# Substitutions in a nanobody against a surface-adhesin E family protein

The starting design is a nanobody that sits across strands and loops of a surface-adhesin E family protein from Wielerella bovis. Every structure and binding effect described here is computed rather than measured.

Target: MKSTLTLIATALLLSACGSTHSPVAAKGSWTSVGKIQNGEIEVAYDTGSIVRQSQIVRLTDRKVVLDPQKTRFTQTPPYKAAITDWEFDCSKRTNRPLNTRFYDKNGTLLAQHGYTRSQVASQTITPNTPSFALFNIACKK

Starting nanobody: QLQLVESGGGLVQAGGSMRLSCAASRNISLYIMGWHRQAPGKQRELVAKIRYTRTEYADSVKGRFTISRDNTKNTVYLQMNSLKVEDTAVYYCAAILEEVFFTYWGQGTQVTVSS

Computed backbone of the complex, before any changes:
């Protein structure tokens, strides 16, 4: 069993001293749900992360950028893996993110963001998106 | 729920100007705010987006369109100058959390540019 030790900074730390070699993204039972960004990002969910309480379901997804040198965003760090915890409302057919964590190829935490309900409202799920695929899994559709 | 309501669309002559507004029902300072458009028979495309003071524009509108925001009013604007018939489309306001690929959409407002 590989020991997974992650240095999680309490602030949005970009650490160049990343001797952390325990990537959080390797921890989980990942099942692919497809690709986005013209095949440049792979999306999966952790089957072991699913928590159902009545109509509210939480699950964790993972986005892996195939080539962070070519696929970059001006508004995020140049990450290799992004891990997001989601909340779905199966009755309202909505979702919202709860938090996200960004890692480089070596598993070093680059940034993390938490979202309160006052900061980010739930929204109705849009067809033909990763959220739609995750909704169907979360809500057993 | 974050609601986005576009206004200011309508009919305008080529060469004219028009200003679109998008009122948000909640604070928008966290979001990248954007305008997208969809012409008949075409895919929805990005027109402009703004995060804090940084703006980005589609090549087809650079120099003619200006996006701005007023966070105290929870409103984003699109000033459209030197309008062309090709600018005819339904214009949608968007609020974007890019880091999680999570986008709120407005209902859209029609802009029609006549020659």
């Amino acid at each position: 069993m590989k020991s997974t030790l992650t240095l999680i900074a309490t602030a949005l730390l970009l650490s160049a001293c990343g001797s952390t070699h325990s990537p959080v993204a390797a921890k989980g039972s990942w099942t692919s749900v497809g690709k986005i960004q013209n095949g440049e990002i792979e999306v999966a969910y952790d089957t072991g992360s699913i928590v159902r309480q009545s109509q509210i379901v939480r699950l964790t997804d993972r986005k892996v950028v195939l080539d962070p040198q070519k696929t970059r965003f001006t508004q995020t760090p140049p990450y290799k893996a992004a891990i997001t915890d989601w909340e779905f409302d199966c009755s309202k057919r909505t979702n919202r993110p709860l938090n996200t964590r960004f890692y480089d190829k070596n598993g070093t935490l680059l940034a993390q963001h938490g979202y309160t309900r006052s900061q980010v409202a739930s929204q109705t799920i849009t067809p033909n998106t990763p959220s739609f695929a995750l909704f169907n899994i979360a809500c057993k559709k | 729920q974050l609601q986005l309501v576009e206004s200011g669309g309508g009919l305008v002559q080529a060469g004219g100007s028009m200003r679109l507004s998008c009122a948000a029902s909640r604070n928008i300072s966290l979001y990248i705010m954007g305008w997208h458009r969809q012409a008949p028979g075409k895919q929805r495309e990005l027109v402009a987006k703004i995060r804090y003071t940084r703006t980005e524009y589609a090549d087809s509108v650079k120099g003619r369109f200006t996006i701005s925001r007023d966070n105290t009013k929870n409103t984003v604007y699109l000033q459209m100058n030197s309008l062309k018939v090709e600018d005819t489309a339904v214009y949608y306001c968007a609020a974007i959390l890019e880091e999680v690929f999570f986008t709120y959409w407005g209902q859209g407002t029609q802009v029609t540019v006549s020659s």

Numbering is sequential along each chain, with no antibody scheme. Most contacts come from the nanobody's third binding loop, CDR3. Its Val100 lies against target Trp86 and Thr100, its Phe101 rests among target Ile36, Gln37, Ile41, Lys63 and Phe73, and its Glu99 reaches target His113 and Tyr115. CDR1 and CDR2 touch neighbouring target loops. Each variant is built on and compared with the best design so far, called the template.

## L30Q/Y104E

Q: CDR1 Leu30 touches target Gln119, while CDR3 Tyr104 meets target Gln123 and hydrogen-bonds to the Ala121 backbone. Is L30Q/Y104E predicted to be affinity-enhancing, affinity-reducing or neutral?

A: Affinity-reducing, by prediction. No reliable pose emerges. Lost nonpolar surface may be responsible, but neither substitution can be singled out.

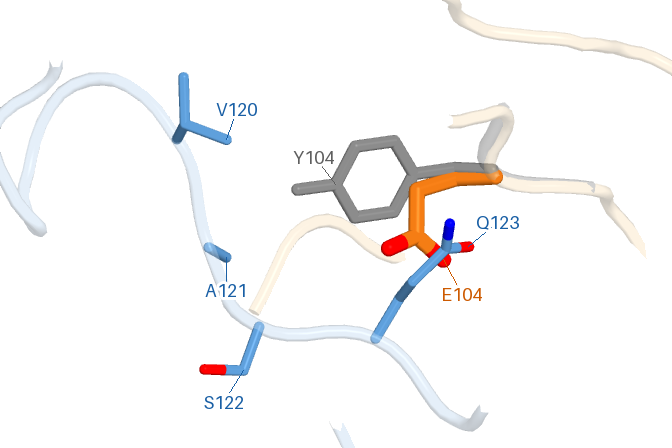
Y104E laid onto the template's pose near target Ala121 and Gln123, with the old side chain gray, the new one orange and target residues blue. The close-ups each come from a single predicted structure, whose polar contacts are dashed; only those that persist from model to model count as bonds in the text.

## R26T/E98T

Q: CDR1 Arg26 hydrogen-bonds to the target's Arg117 backbone and touches its Ala121; CDR3 Glu98 contacts target Phe73. Should R26T/E98T make a better or a worse binder?

A: A worse binder is predicted, and its placement is uncertain. Threonine may be too short to replace arginine's hydrogen bond, though either substitution could be responsible.

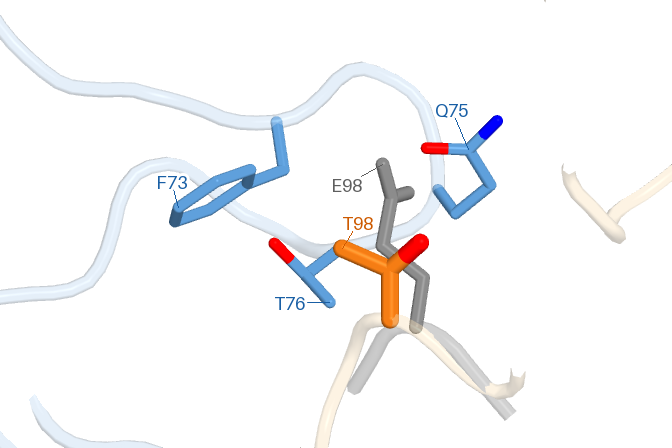
E98T beside target Phe73, Gln75 and Thr76.

## E98Y

Q: Binder Glu98, against target Phe73, now changes alone. Is predicted binding up, down or flat after E98Y?

A: Up, and this variant becomes the template. Tyr98 lies against target Thr74, and its backbone hydrogen-bonds to target Gln75. The ring may help seat CDR3 on this loop. Elsewhere, binder Glu56 gains a salt bridge to target Arg72, which also comes near the like-charged binder Lys49. Binder Leu97 reaches target Tyr115, while binder Phe101 leaves target Phe73.

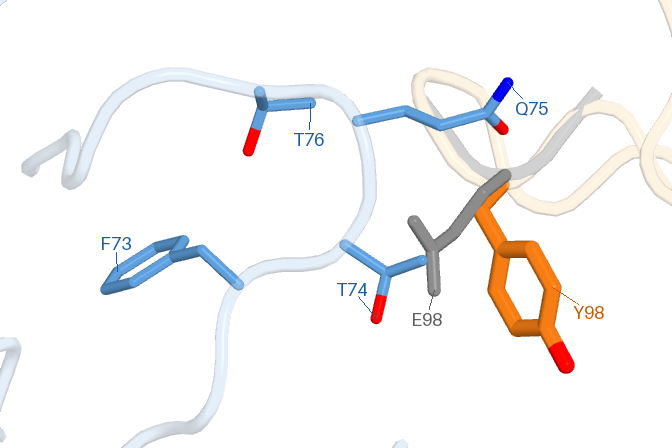
E98Y beside target Phe73, Thr74 and Gln75.

## L97V/E99T

Q: In CDR3, Leu97 touches target Tyr115 and Val120, and Glu99 hydrogen-bonds to that tyrosine. Might L97V/E99T bind more poorly?

A: Yes, far poorer binding is expected, with no dependable pose. Both side chains shorten, so either might fall short of target Tyr115.

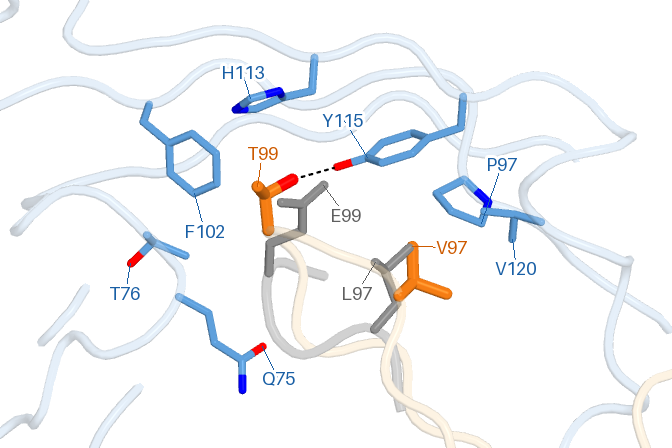
L97V/E99T near target His113, Tyr115 and Val120.

## Y52R/F102Q

Q: CDR2 Tyr52 has no consistent target contact, whereas CDR3 Phe102 lies against target Trp86, Asn95, Arg96, Pro97, Val120 and Gln123. Would Y52R/F102Q make the modelled complex more or less stable?

A: More stable, and both substitutions join the template. Arg52 also lacks a lasting contact, and Gln102 keeps only target Gln123, now with a hydrogen bond. Binder Gln1 and Tyr31 gain hydrogen bonds to the target backbone at Thr124 and Ala121, respectively. Binder Glu99 gains target Thr76, while binder Val100 loses target Thr100. The new polar contacts may outweigh the lost packing, but the credit belongs to the pair.

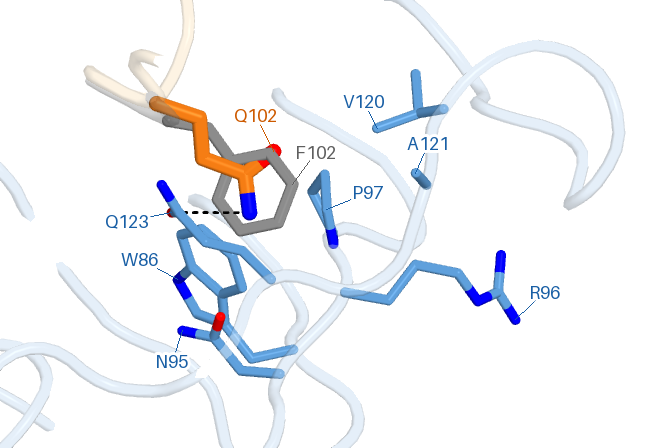
F102Q near target Trp86, Pro97 and Gln123.

## I32A

Q: CDR1 Ile32 rests against target Gln75. Is I32A computed to enhance affinity, reduce it or leave it alone?

A: It is computed to reduce it. Ala32 only grazes target Gln75, and binder Leu30 and Tyr98 lose their backbone hydrogen bonds to that residue, although some contacts form elsewhere. Isoleucine's bulk may hold the glutamine in position.

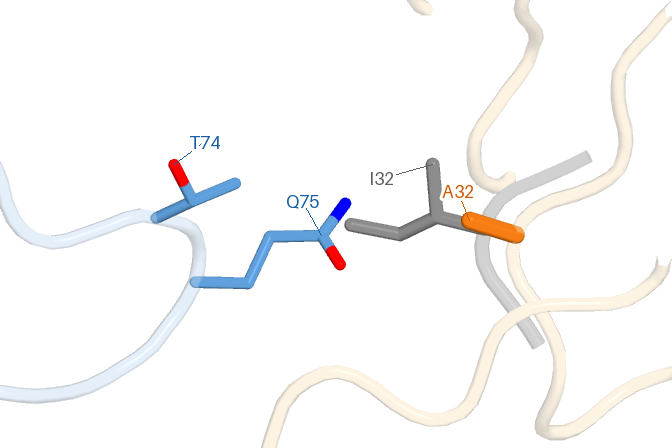
I32A beside target Thr74 and Gln75.

## L30N

Q: Binder Leu30 contacts target Gln119, and its backbone hydrogen-bonds to target Gln75. Does L30N give a better or a worse binder?

A: A far worse one is predicted, without a trustworthy pose. Asparagine is similar in size but polar, which suggests that leucine's nonpolar surface matters. L30Q/Y104E fits that reading.

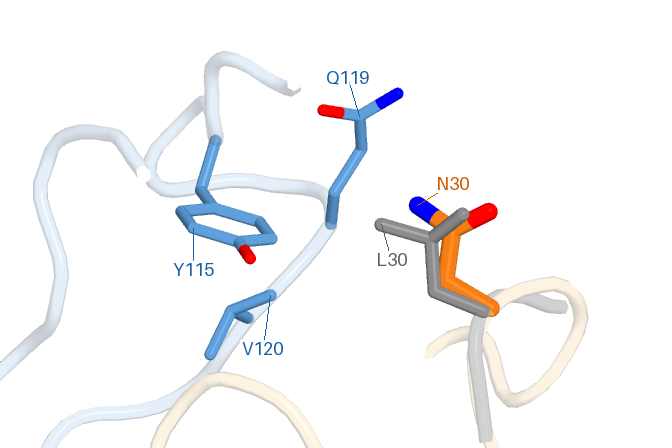
L30N laid onto the template's pose near target Tyr115, Gln119 and Val120.

## K49Q/Y98T

Q: CDR2 Lys49 sits near the like charge of target Arg72, and binder Tyr98 lies against target Thr74 and Gln75. Does computed binding rise, fall or hold after K49Q/Y98T?

A: It falls. Gln49 has no regular partner. Thr98 hydrogen-bonds to target Gln75, but the contact with target Thr74 goes, as do the backbone bonds from binder positions 30 and 98. Losing the ring may cost more than any relief of repulsion returns, though the effects are not separated.

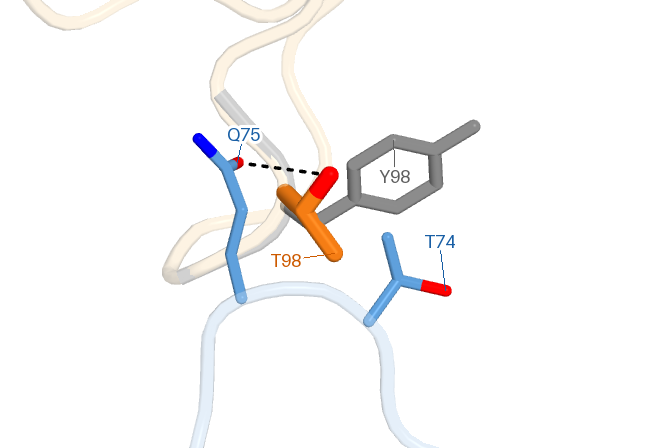
Y98T beside target Thr74 and Gln75.

## E99Y

Q: Binder Glu99 fits among target Gln75, Thr76 and Phe102 and hydrogen-bonds to target His113 and Tyr115. Should poorer binding be expected from E99Y?

A: Yes, much poorer binding is expected, and the pose is unresolved. A rigid ring is probably too bulky to make the same hydrogen bonds in this space.

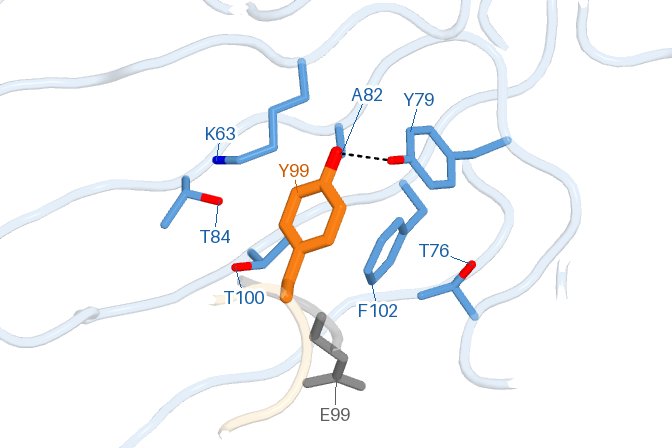
E99Y with target Thr76, Tyr79 and Phe102.

## Y31R/K49A

Q: CDR1 Tyr31 hydrogen-bonds to the target's Ala121 backbone, and binder Lys49 neighbours target Arg72. With Y31R/K49A, would the complex be more or less stable?

A: Far less stable, as modelled. With no credible pose, contacts cannot show which substitution is responsible.

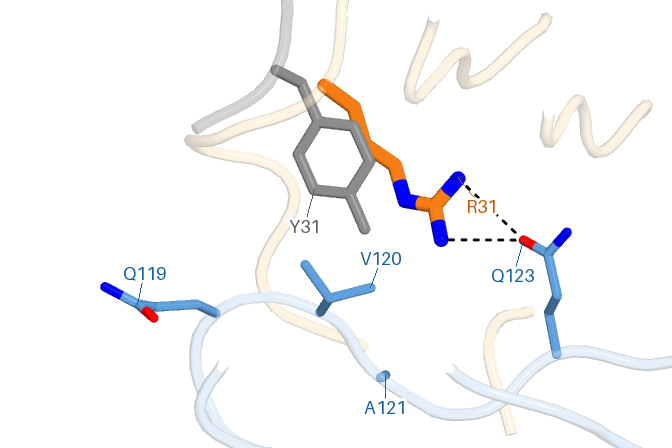
Y31R near target Gln119, Ala121 and Gln123.

## N27W/E99Y

Q: CDR1 Asn27 only brushes target Ser118 and Gln119, while binder Glu99 bonds to target His113 and Tyr115. How does N27W/E99Y classify: affinity-enhancing, affinity-reducing or neutral?

A: Strongly affinity-reducing, by prediction, with no settled placement. E99Y alone fares similarly, so tryptophan offers no evident rescue.

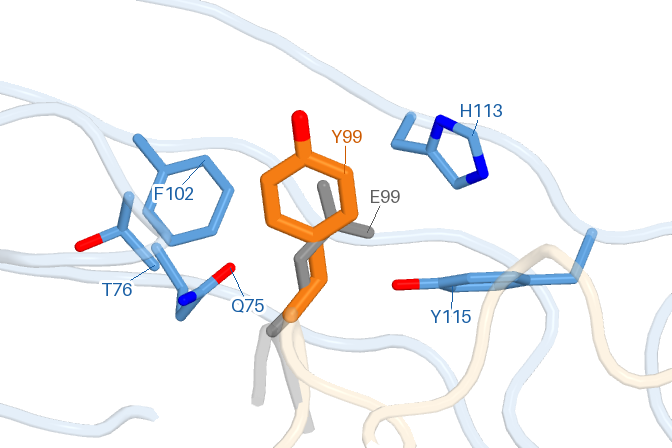
E99Y with target Phe102, His113 and Tyr115.

## Y31R

Q: Binder Tyr31, bonded to the target's Ala121 backbone, is now replaced alone. Would Y31R yield a better or a worse binder?

A: A much worse binder is predicted, again without a reliable pose, so the loss does not require K49A. Flexible, charged arginine probably cannot stand in for a hydroxyl held on a rigid ring.

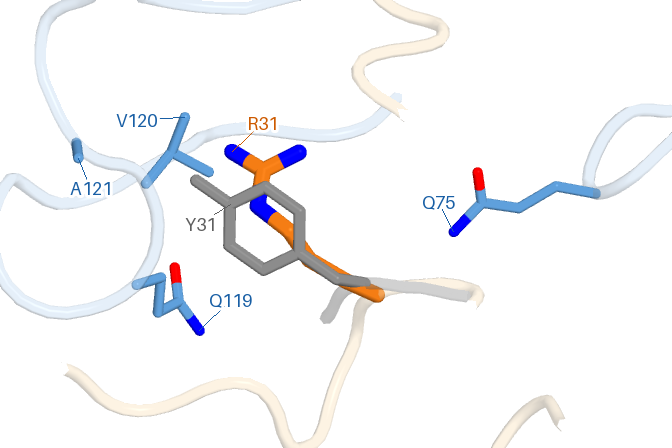
Y31R laid onto the template's pose near target Gln75, Gln119 and Ala121.

## E99L/T103Q

Q: Binder Glu99 bonds to target His113 and Tyr115, and the backbone of CDR3 Thr103 bonds to target Gln123. Up, down or flat: predicted binding after E99L/T103Q?

A: Sharply down, with the pose uncertain. Leucine's side chain cannot hydrogen-bond, which makes it a plausible cause, though T103Q may contribute.

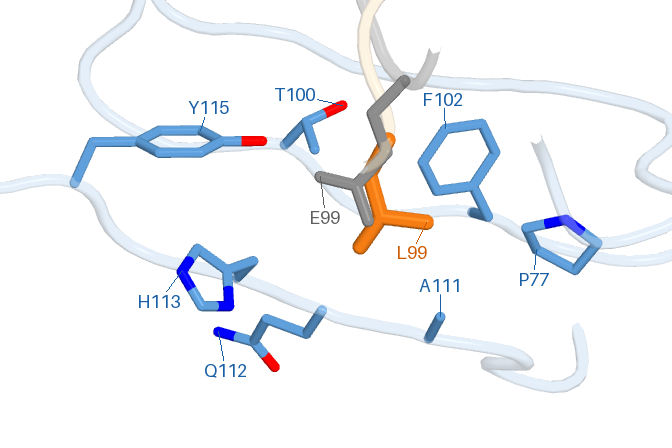
E99L near target Phe102, His113 and Tyr115.

## I32N/Q102V

Q: Binder Ile32 touches target Gln75, and binder Gln102 hydrogen-bonds to target Gln123. Might I32N/Q102V weaken binding?

A: Yes, far weaker binding is expected, and no convincing pose results. One substitution removes a nonpolar side chain and the other a hydrogen-bonding amide; either could matter.

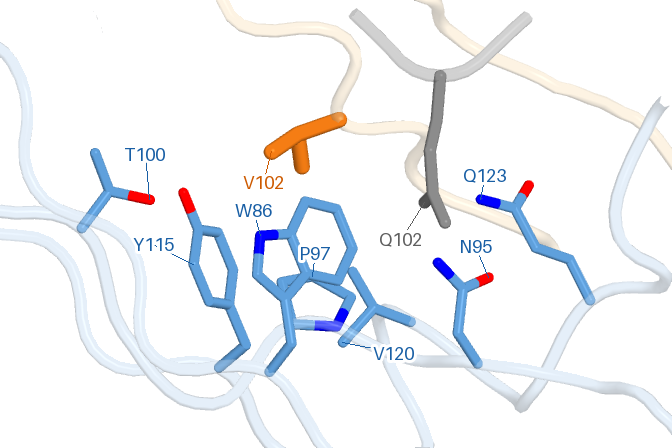
Q102V near target Trp86, Val120 and Gln123.

## E99Q/Y104F

Q: Binder Glu99 bonds to target His113 and Tyr115. Binder Tyr104 touches target Gln123 and bonds to the target backbone at Ala121 and Ser122. Would E99Q/Y104F leave the complex more or less stable?

A: More stable, by prediction, and this becomes the template. Gln99 keeps glutamate's contacts, including the hydrogen bonds, so the charge appears unnecessary. Phe104 gives up its hydrogen bonds but lies against target Ala121 and Gln123. Binder Val100 regains target Thr100, and binder Gln102 bonds to the target's Ala121 backbone. A neutral amide may be easier to bury than a carboxylate, but neither substitution is tested alone.

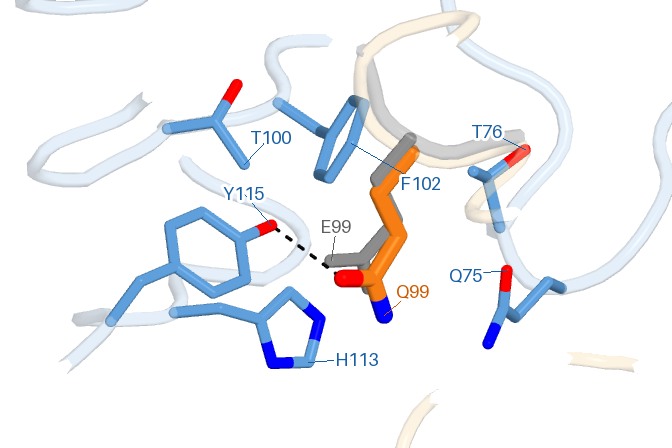
E99Q among target Thr76, Phe102, His113 and Tyr115.

## Y31F/K49M

Q: Binder Tyr31 still bonds to the target's Ala121 backbone, and binder Lys49 remains near target Arg72. Should Y31F/K49M enhance affinity, reduce it or be neutral?

A: A large reduction is predicted. Phe31 merely skims target Gln75 and Gln119, and Met49 hardly reaches target Arg72. Binder Gln1 loses its backbone bond to target Ser122, and binder Phe104 leaves target Ala121. Taken with Y31R, this points to the tyrosine hydroxyl, although K49M may share responsibility.

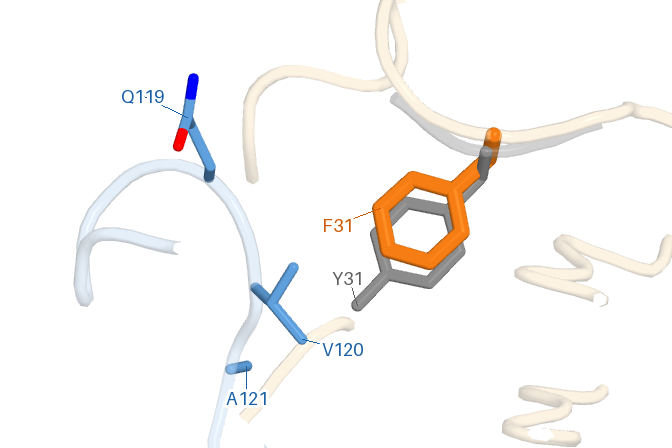
Y31F near target Gln119, Val120 and Ala121.

## L30N/Y98E

Q: Binder Leu30 and Tyr98 touch target Gln119 and Thr74, respectively, and both bond through their backbones to target Gln75. Is L30N/Y98E likely to be a better or a worse binder?

A: A far worse binder is predicted, despite new hydrogen bonds. Asn30 bonds to the target's Gln119 backbone, and Glu98 to target Thr74 and the Gln75 backbone. However, binder Gln99 loses its bond to target His113, and binder Gln1 its bond to target Ser122. Polar groups must shed water to pair up, so the new bonds may return little. The result agrees with the single substitutions at both positions.

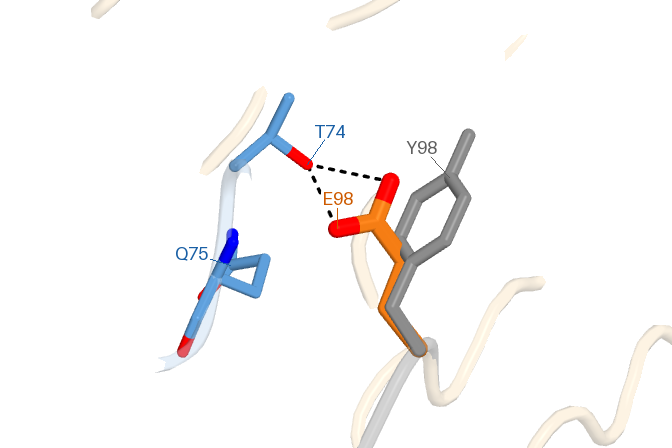
Y98E beside target Thr74 and Gln75.

## Y52R/E98Y/E99Q/F102Q/Y104F

The best design overall carries these five substitutions. It is predicted to bind far better than the start, and its interface is modelled with confidence.

Final nanobody: QLQLVESGGGLVQAGGSMRLSCAASRNISLYIMGWHRQAPGKQRELVAKIRRTRTEYADSVKGRFTISRDNTKNTVYLQMNSLKVEDTAVYYCAAILYQVFQTFWGQGTQVTVSS

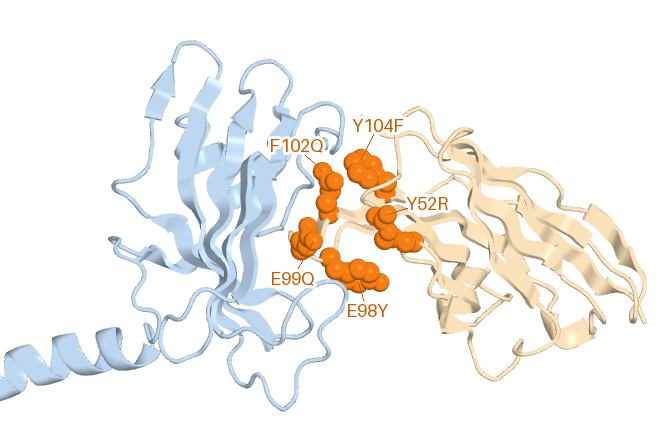
The final complex, with the target pale blue, the binder pale orange and side chains that differ from the start as orange spheres.

## What this target wants from a binder

The predictions favor an interface centred on CDR3. Binder Leu97, Val100 and Phe101 cover nonpolar target residues such as Val120, Trp86 and Ile36, although none is varied alone. Binder position 99 suits a slim side chain that hydrogen-bonds to target His113 and Tyr115, glutamine in the best design, and position 98 favors tyrosine against target Thr74. Binder Gln102 and Phe104 sit well beside target Ala121 and Gln123, though each is supported only as part of a pair.

In CDR1, the predictions favor nonpolar Leu30 and Ile32 around target Gln119 and Gln75, with Tyr31 bonded to the target backbone. On the binder they disfavor asparagine at 30, replacing Tyr31, trimming Ile32, small polar or acidic residues at 98, and a bulky ring at 99. Every variant that removes binder Lys49 also fares worse, always alongside another substitution, so nothing here shows a benefit from relieving its like charge with target Arg72.